# Interface edits in a minibinder against a Rieske domain protein

The binder covers a surface of strands and loops on a Rieske domain-containing protein from Streptomycetaceae. Small hydrophobic residues line the strands on one side, while the other side presents proline, methionine and tyrosine, with positively charged side chains nearby. Every effect on binding described here, like every structure, is predicted by computation and has not been measured.

Target sequence: MSTAIVQTAMVEVAVGERAVVEVAVGEQWFPVVPYDSLVPGRGVAALVDGEQIALYRDRTGTVHAVGNRDPFSGAYVLSRGLLGSRDGVPVVLSPMYKQAFDLRTGVCLDEDETPDGTPATLPVWPVRTNSPSPQGS

Starting binder, 75 residues: PTEFERLIAELEKEAKSEEDKEILKDIKMFYELNKDGPDMISNYKGSPTSESEEFKRAMVERAKKLLEKVRKKNQ

Computed backbone of the complex, before any changes:
């Protein structure tokens, strides 16, 4: 038990030093969430410097950041959409009306505009994943 | 029963077309997939905040709009 506890504690410390997903808003990078807390194929919403952002981890391990607002309904629900691909393009399907949005560009693959004539394009933010230093912080 | 559950029960009875049945199936699928989804992260240093009520409200509105469409078609 003591040896297992020490090894478990060392493993937990090493696993507890988690790579962090950062999102660039404007000219600043913001730490948002541990990479390993992102479930492949599912999204999470985050409020980053006033922007409500949907973060997704796709099958390849790439993390995408798009606006959480569905432009067809105005509802902030895209983080709860369904990830997939369409002809090799990584997409998210909105839970509202199943429009597909290209995760890299934010462009809607099904329609160019919403019914009221505004563009059906999501904002997109740069993402990176950094391992934090293990020194005392 | 919740408002969502009541709307789904009405749609199960009233939707006739295959198109509307597929839309109903999609509404149910997205709701089921997301009932245990993670909360919104409002402070990257702290615990996430809940957004489940906003999602549930949006799904209720989607179901209401489908029911309106179905009832117009059934007139």
């Amino acid at each position: 038990m003591s040896t297992a506890i020490v090894q478990t504690a060392m493993v937990e410390v090493a696993v507890g030093e988690r790579a962090v997903v950062e999102v660039a808003v404007g000219e600043q990078w913001f730490p948002v969430v541990p990479y390993d807390s992102l479930v492949p194929g599912r999204g999470v919403a985050a409020l980053v410097d006033g922007e409500q952002i949907a973060l997704y981890r796709d099958r390849t391990g790439t993390v995408h950041a798009v606006g959480n607002r569905d432009p067809f309904s105005g509802a902030y629900v895209l983080s709860r959409g369904l990830l997939g691909s369409r002809d090799g393009v990584p997409v998210v399907l909105s839970p509202m009306y199943k429009q597909a949005f290209d995760l890299r560009t934010g462009v809607c693959l099904d329609e160019d505009e919403t019914p009221d004539g505004t563009p059906a394009t999501l904002p997109v933010w740069p993402v990176r994943t950094n391992s934090p230093s293990p020194q005392g912080s | 029963p919740t408002e969502f559950e009541r709307l789904i029960a009405e749609l199960e009875k009233e939707a006739k077309s295959e198109e509307d049945k597929e839309i109903l199936k999609d509404i149910k699928m997205f709701y089921e997939l997301n009932k245990d989804g993670p909360d919104m992260i409002s402070n990257y240093k702290g615990s996430p905040t809940s957004e489940s009520e906003e999602f549930k409200r949006a799904m209720v509105e989607r179901a209401k709009k489908l029911l309106e469409k179905v009832r117009k078609k059934n007139q």

At the start, binder helix 2 places D26 against target K98, F30 against the patch around target L82 and P95, and N34 against target R80. The following binder loop runs along target V44 to L47, and helix 3 covers target R80 and P95 to Y97. All edits are to the binder, and each trial is built on and compared with the running best.

## The binder loop and the target strands

Trial 1 applies M40F/Y44L/K65W, and the predicted effect is negative. Beforehand, loop residue M40 rests on target A45, A46 and Q52, Y44 meets target V32, and K65 in helix 3 grazes target Y97. The variant cannot be placed reliably on the target, so no particular edit or contact can be blamed.

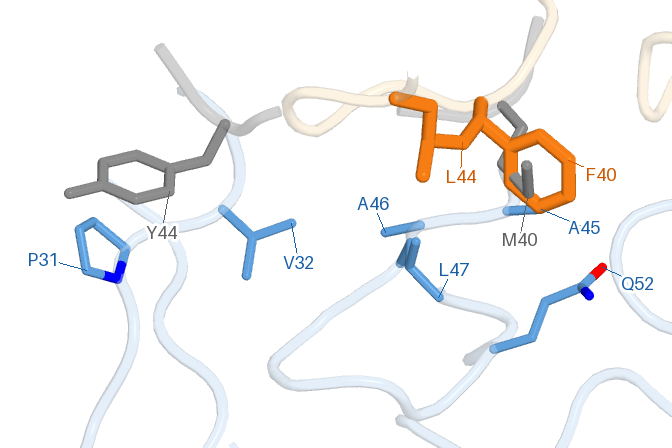
M40F/Y44L near target V32, A45, A46 and Q52, with old side chains in gray, new ones in orange and target residues in blue. Dashes in these pictures mark polar contacts in a single prediction; the text counts only contacts that most of the models share.

Trial 2 makes the loop edit G37I, with a strongly positive predicted effect. The glycine only skims target R42 and R80, whereas isoleucine lies against R42 and hydrogen bonds to R80 through its own backbone. A branched side chain may both cover the nonpolar stem of an arginine and restrain a flexible loop. Although binder I41 loses contact with target V33 and V44, G37I is carried forward.

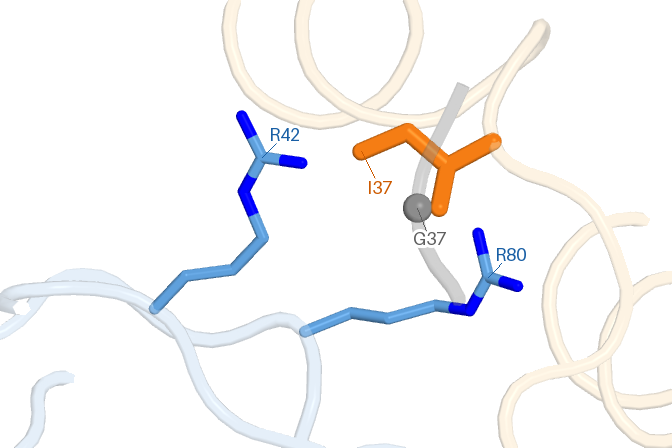
G37I beside target R42 and R80.

## The helices around target R80 and P95

In trial 3, F30W in helix 2 has a strongly negative predicted effect. Tryptophan keeps the phenylalanine's contacts with target G81, L82 and P95 and also reaches S94. Among other shifts, however, binder N34 loses its hydrogen bond to the target R80 backbone, and binder R62 leaves target Y97. The larger ring may disturb the seating of both helices.

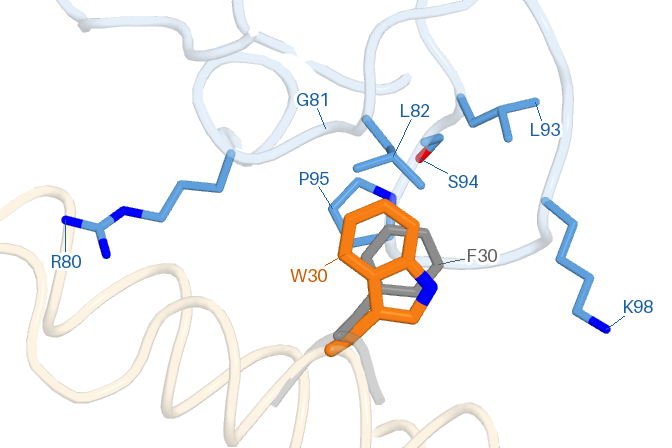
F30W among target G81, L82, S94 and P95.

Trial 4 combines N34D/S42F/F55I, and the predicted effect is strongly negative. In the running best, N34 hydrogen bonds with target R80, S42 brushes target L47, and F55 fits against target V77, R80 and P95. No dependable complex emerges for the variant. Losing either the amide or the aromatic ring could matter, but this trial does not separate the edits.

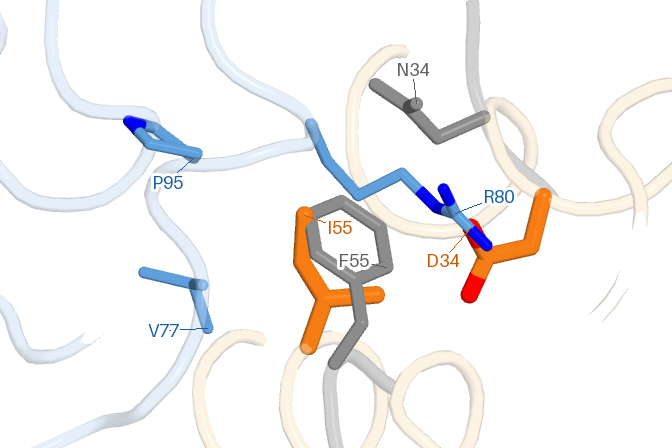
F55I and N34D with target V77, R80 and P95.

For R62D in trial 5, the predicted effect is large and negative. This helix 3 arginine hydrogen bonds to the backbone of target M96 and lies along M96 and Y97. Aspartate is much shorter and cannot donate that bond, a plausible explanation, although the variant's position on the target is too uncertain to check it.

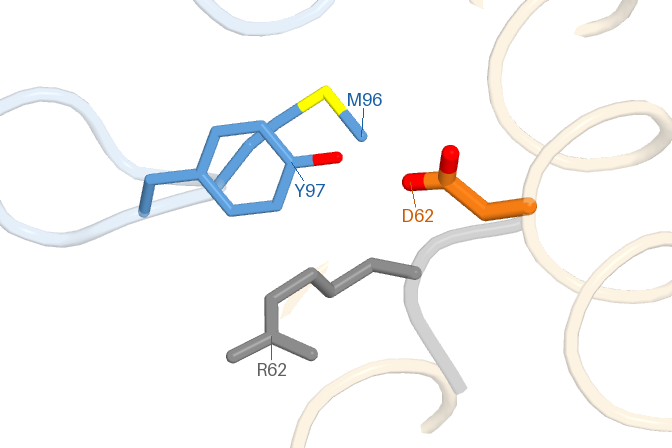
R62D beside target M96 and Y97.

Trial 6 introduces D26E/F30I in helix 2, with a strongly negative predicted effect. D26 originally forms a salt bridge with target K98, and binder F30 covers target G81, L82 and P95. The edits preserve charge and hydrophobic character, yet leave no reliable binding arrangement. Side-chain length or shape therefore seems to matter at one or both positions.

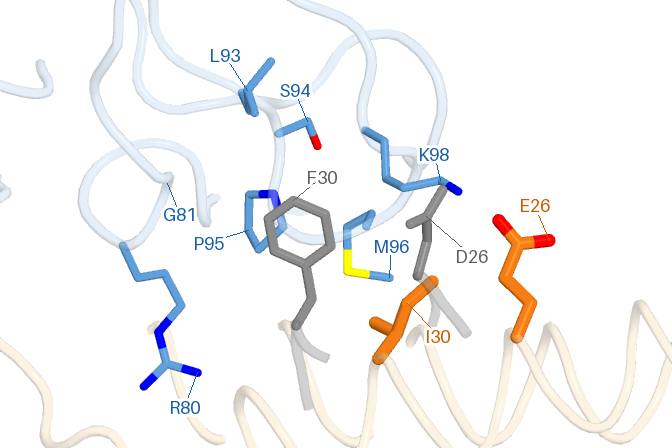
F30I and D26E near target G81, P95 and K98.

With F55W in trial 7, the predicted effect is strongly negative. The helix 3 phenylalanine occupies a space bordered by target V77, R80 and P95. The tryptophan variant has no trustworthy placement, and one reading is that this space cannot accommodate the larger ring.

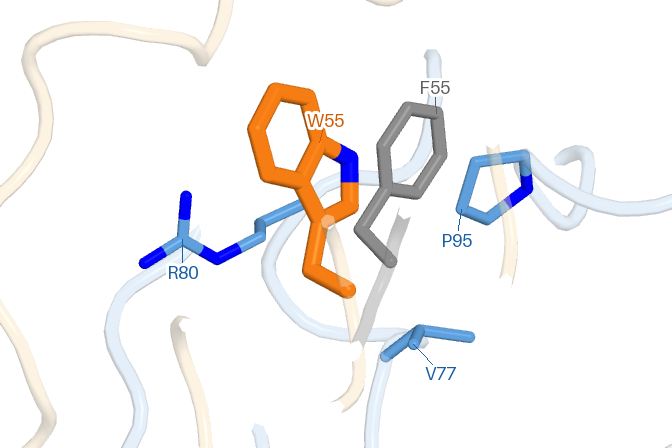
F55W among target V77, R80 and P95.

## The strand edge and helix 2

Trial 8 changes the loop with M40Q/S42V/Y44N, and the predicted effect is positive. Where serine only brushes target L47, V42 contacts target V33 and A46 and pairs its backbone with those of A45 and L47. Binder Q40 sits more loosely on target V44 than methionine does, position 44 stays peripheral, and binder E54 gains a hydrogen bond to the target Y76 backbone. Valine favors an extended conformation, which may help the loop join the strand edge, but its contribution is not isolated. All three edits enter the running best.

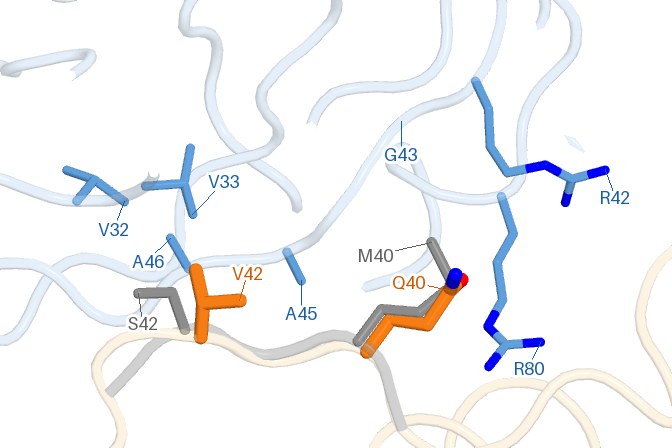
S42V and M40Q near target V33, G43, A45 and A46.

Trial 9, N34R, gives a strongly negative predicted effect. Arginine retains the asparagine's hydrogen bonds and packing with target R80 and adds a bond to the target G81 backbone. These contacts do not explain the result, though placing a positive charge beside R80 may be costly.

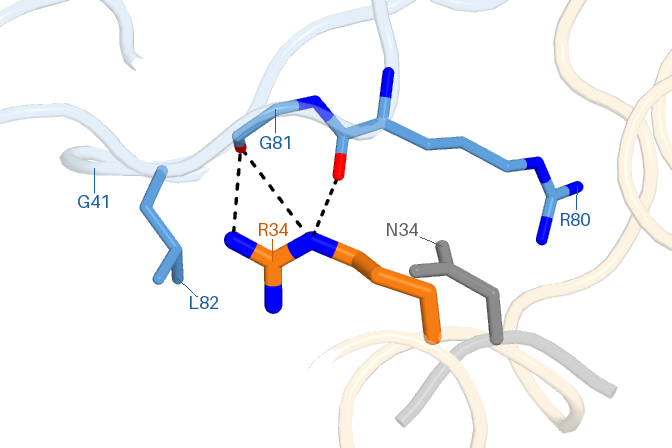
N34R beside target R80, G81 and L82.

In trial 10, D26Y/V42R has a negative predicted effect. Tyrosine reaches target P95 and K98 and bonds to the S94 backbone, but gives up the salt bridge. The arginine at binder position 42 loses the valine's packing and strand pairing, leaving only a glancing contact with target Q7. Either loss could account for the outcome.

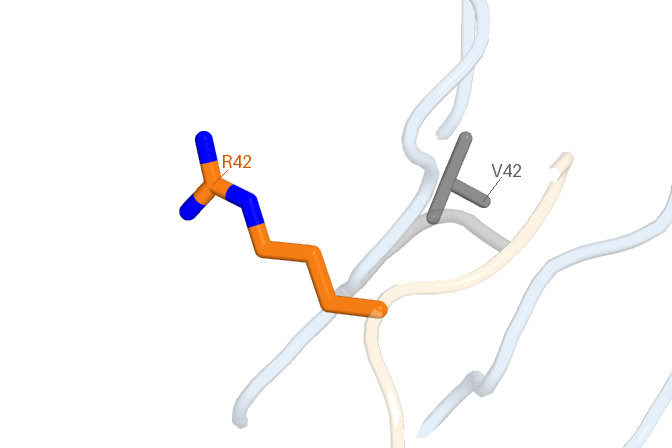
V42R, with the old binder laid onto the new pose and no target residue near enough to draw.

Trial 11 makes the edit D26R, and the predicted effect is negative. Arginine still lies against target K98 and hydrogen bonds to the backbones of target S94 and Y97. It also replaces an attractive charge pair with like charges, for which the new bonds apparently do not compensate.

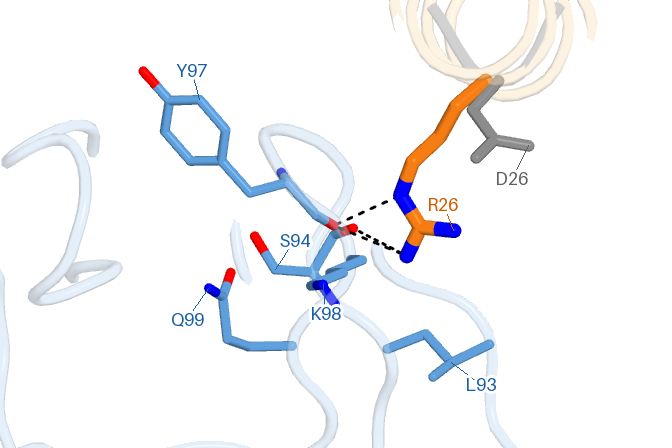
D26R with target S94, Y97 and K98.

## The loop and the length of helix 3

Trial 12 applies N43V/K45G/S52L, and the predicted effect is roughly neutral. Binder V43 settles against target V32 and L52 against target R80, where the earlier residues make only faint contact with the target. Binder position 45 has no steady partner in either form. Losses elsewhere, including binder V42 against target A46 and I37 against target R80, may offset the gains. The running best is unchanged.

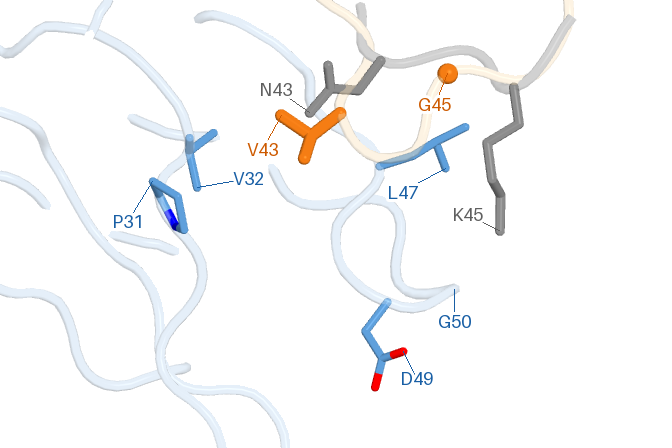
N43V/K45G near target V32, L47 and D49.

For I37W/P38W/A58L in trial 13, the predicted effect is strongly negative. Binder I37 and P38 both hydrogen bond to target R80 through their backbones, while A58 sits against target M96. Added bulk or the loss of proline's rigidity could disrupt this fit, but the variant's complex is too uncertain to identify a cause.

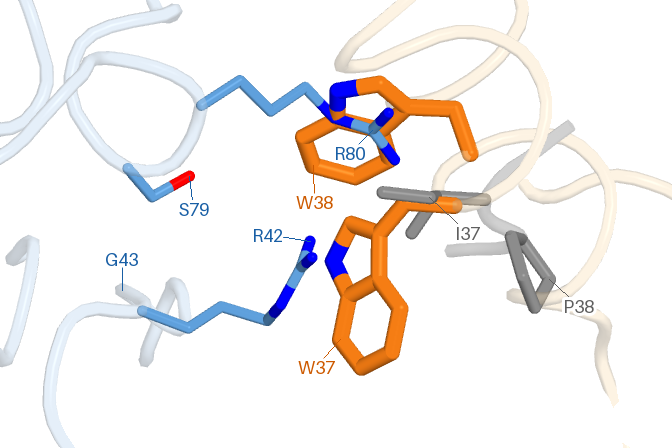
I37W/P38W near target R42 and R80, with the variant laid onto the earlier design's pose.

Trial 14 introduces S52L/K65E in helix 3, with a positive predicted effect. Leucine turns a marginal contact with target R80 into firm packing. Glutamate lies against target Y97 and hydrogen bonds to it, whereas lysine hardly reaches it, and a carboxylate is a good acceptor for a tyrosine hydroxyl. Because S52L also appears in neutral trial 12, K65E may be the larger contributor, but the other edits there leave this open. Both edits are carried forward.

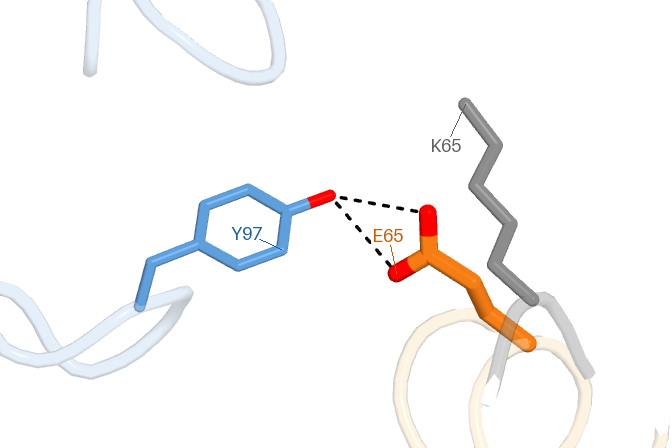
K65E beside target Y97.

## Contacts around target V44, R80 and M96

In trial 15, N34D has a large negative predicted effect. Aspartate stays against target R80 and gains a salt bridge with target R42, but loses the side-chain hydrogen bond to the R80 backbone. Binder I37 also parts from target R42. Together with N34R, this suggests that the site prefers a compact, neutral hydrogen bond donor to either charge.

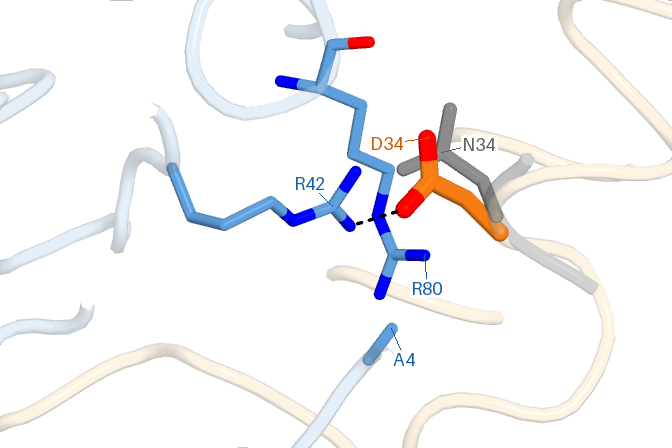
N34D with target R42 and R80.

Trial 16 applies Q40M/N43V, and the predicted effect is negative. In the running best, Q40 now bonds to the target G43 backbone, contacts target V44 and R80, and pairs its backbone with target A45. Methionine instead lies against target A45, L47 and Q52 without those bonds. Binder I41 and V43 form backbone bonds with target A45 and L47, respectively, suggesting that the loop slips into a less favorable alignment along the strand.

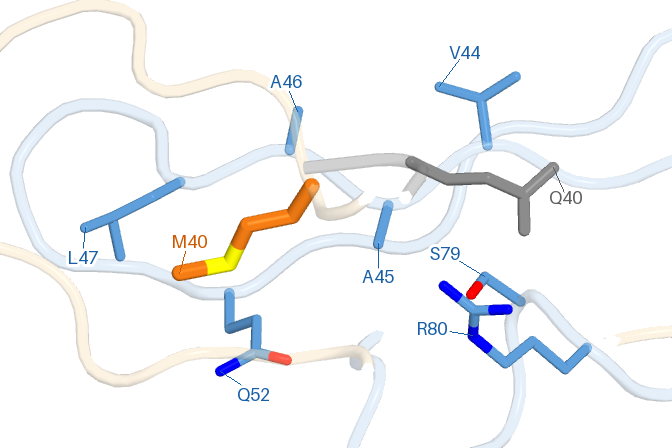
Q40M near target V44, A45, L47, Q52 and R80.

With P38F/R62W in trial 17, the predicted effect is strongly negative. The edits replace a proline whose backbone bonds to target R80 and an arginine that bonds to the target M96 backbone and rests on Y97. No reliable complex is obtained. The result agrees with the sensitivity seen for R62D, although P38F may also contribute.

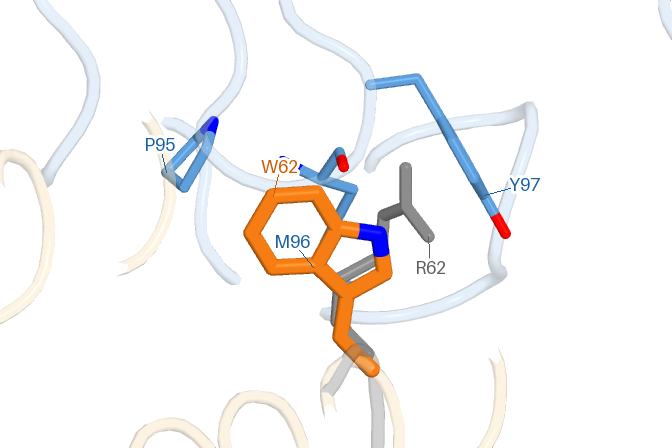
R62W near target P95, M96 and Y97, with the variant laid onto the earlier design's pose.

Trial 18, D39W in the loop, gives a negative predicted effect. Aspartate scarcely meets target R80, while tryptophan covers both R80 and target V44. However, backbone hydrogen bonds from binder P38 to target R80 and from binder Q40 to target A45 disappear. The added packing seems to come at the expense of loop geometry.

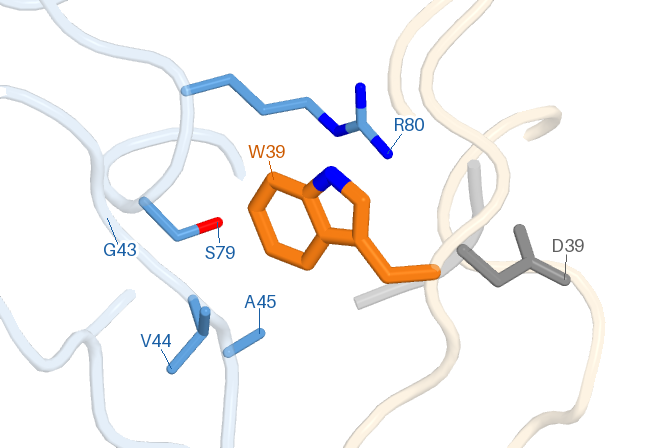
D39W near target V44, A45 and R80.

Trial 19 makes the helix 3 edit M59F, and the predicted effect is negative. Methionine lightly touches target P95, whereas phenylalanine presses against P95 and M96. Meanwhile, binder F30 loses contact with target G81, L93 and S94, suggesting that the new ring displaces one already well seated.

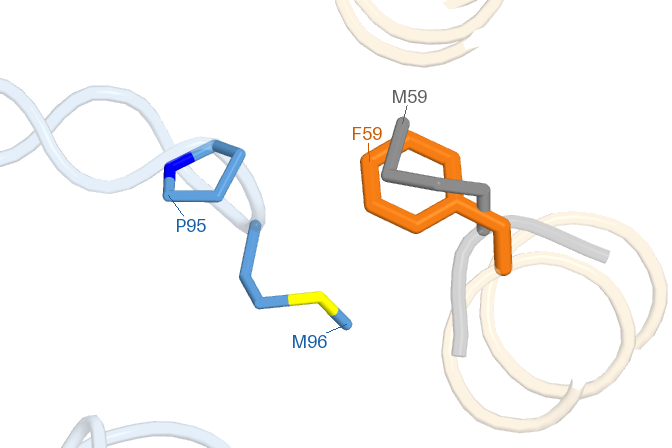
M59F beside target P95 and M96.

## The interface as a whole

The best design overall comes from trial 14 and carries G37I/M40Q/S42V/Y44N/S52L/K65E. Relative to the start, the predicted effect is strongly positive, and the interface is modelled with confidence.

Final binder: PTEFERLIAELEKEAKSEEDKEILKDIKMFYELNKDIPDQIVNNKGSPTSELEEFKRAMVERAKELLEKVRKKNQ

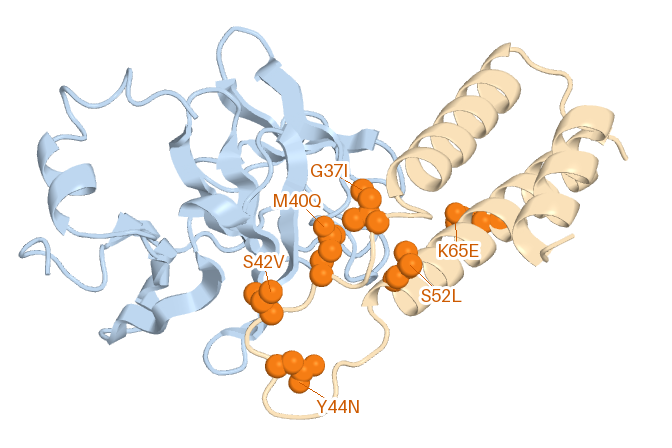
The whole final complex, with the target in pale blue, the binder in pale orange and side chains that differ from the start as orange spheres.

On the binder helices, the predictions favor phenylalanine at 30 and 55 around target P95, aspartate at 26 opposite target K98, asparagine at 34 for the target R80 backbone, and arginine at 62 for the target M96 backbone. In the loop, they favor a branched hydrophobic side chain, isoleucine, at 37 against target R42. Other preferences rest on combined edits: glutamine at 40 and valine at 42 along the strand edge, leucine at 52 on target R80, and glutamate at 65 beside target Y97.

The predictions disfavor tryptophan at binder positions 30 and 55, either charge at 34, a positive charge at 26 and a short acidic residue at 62. They also weigh against aromatic bulk at 39 or 59, where new packing comes with the loss of established backbone bonds or ring contacts.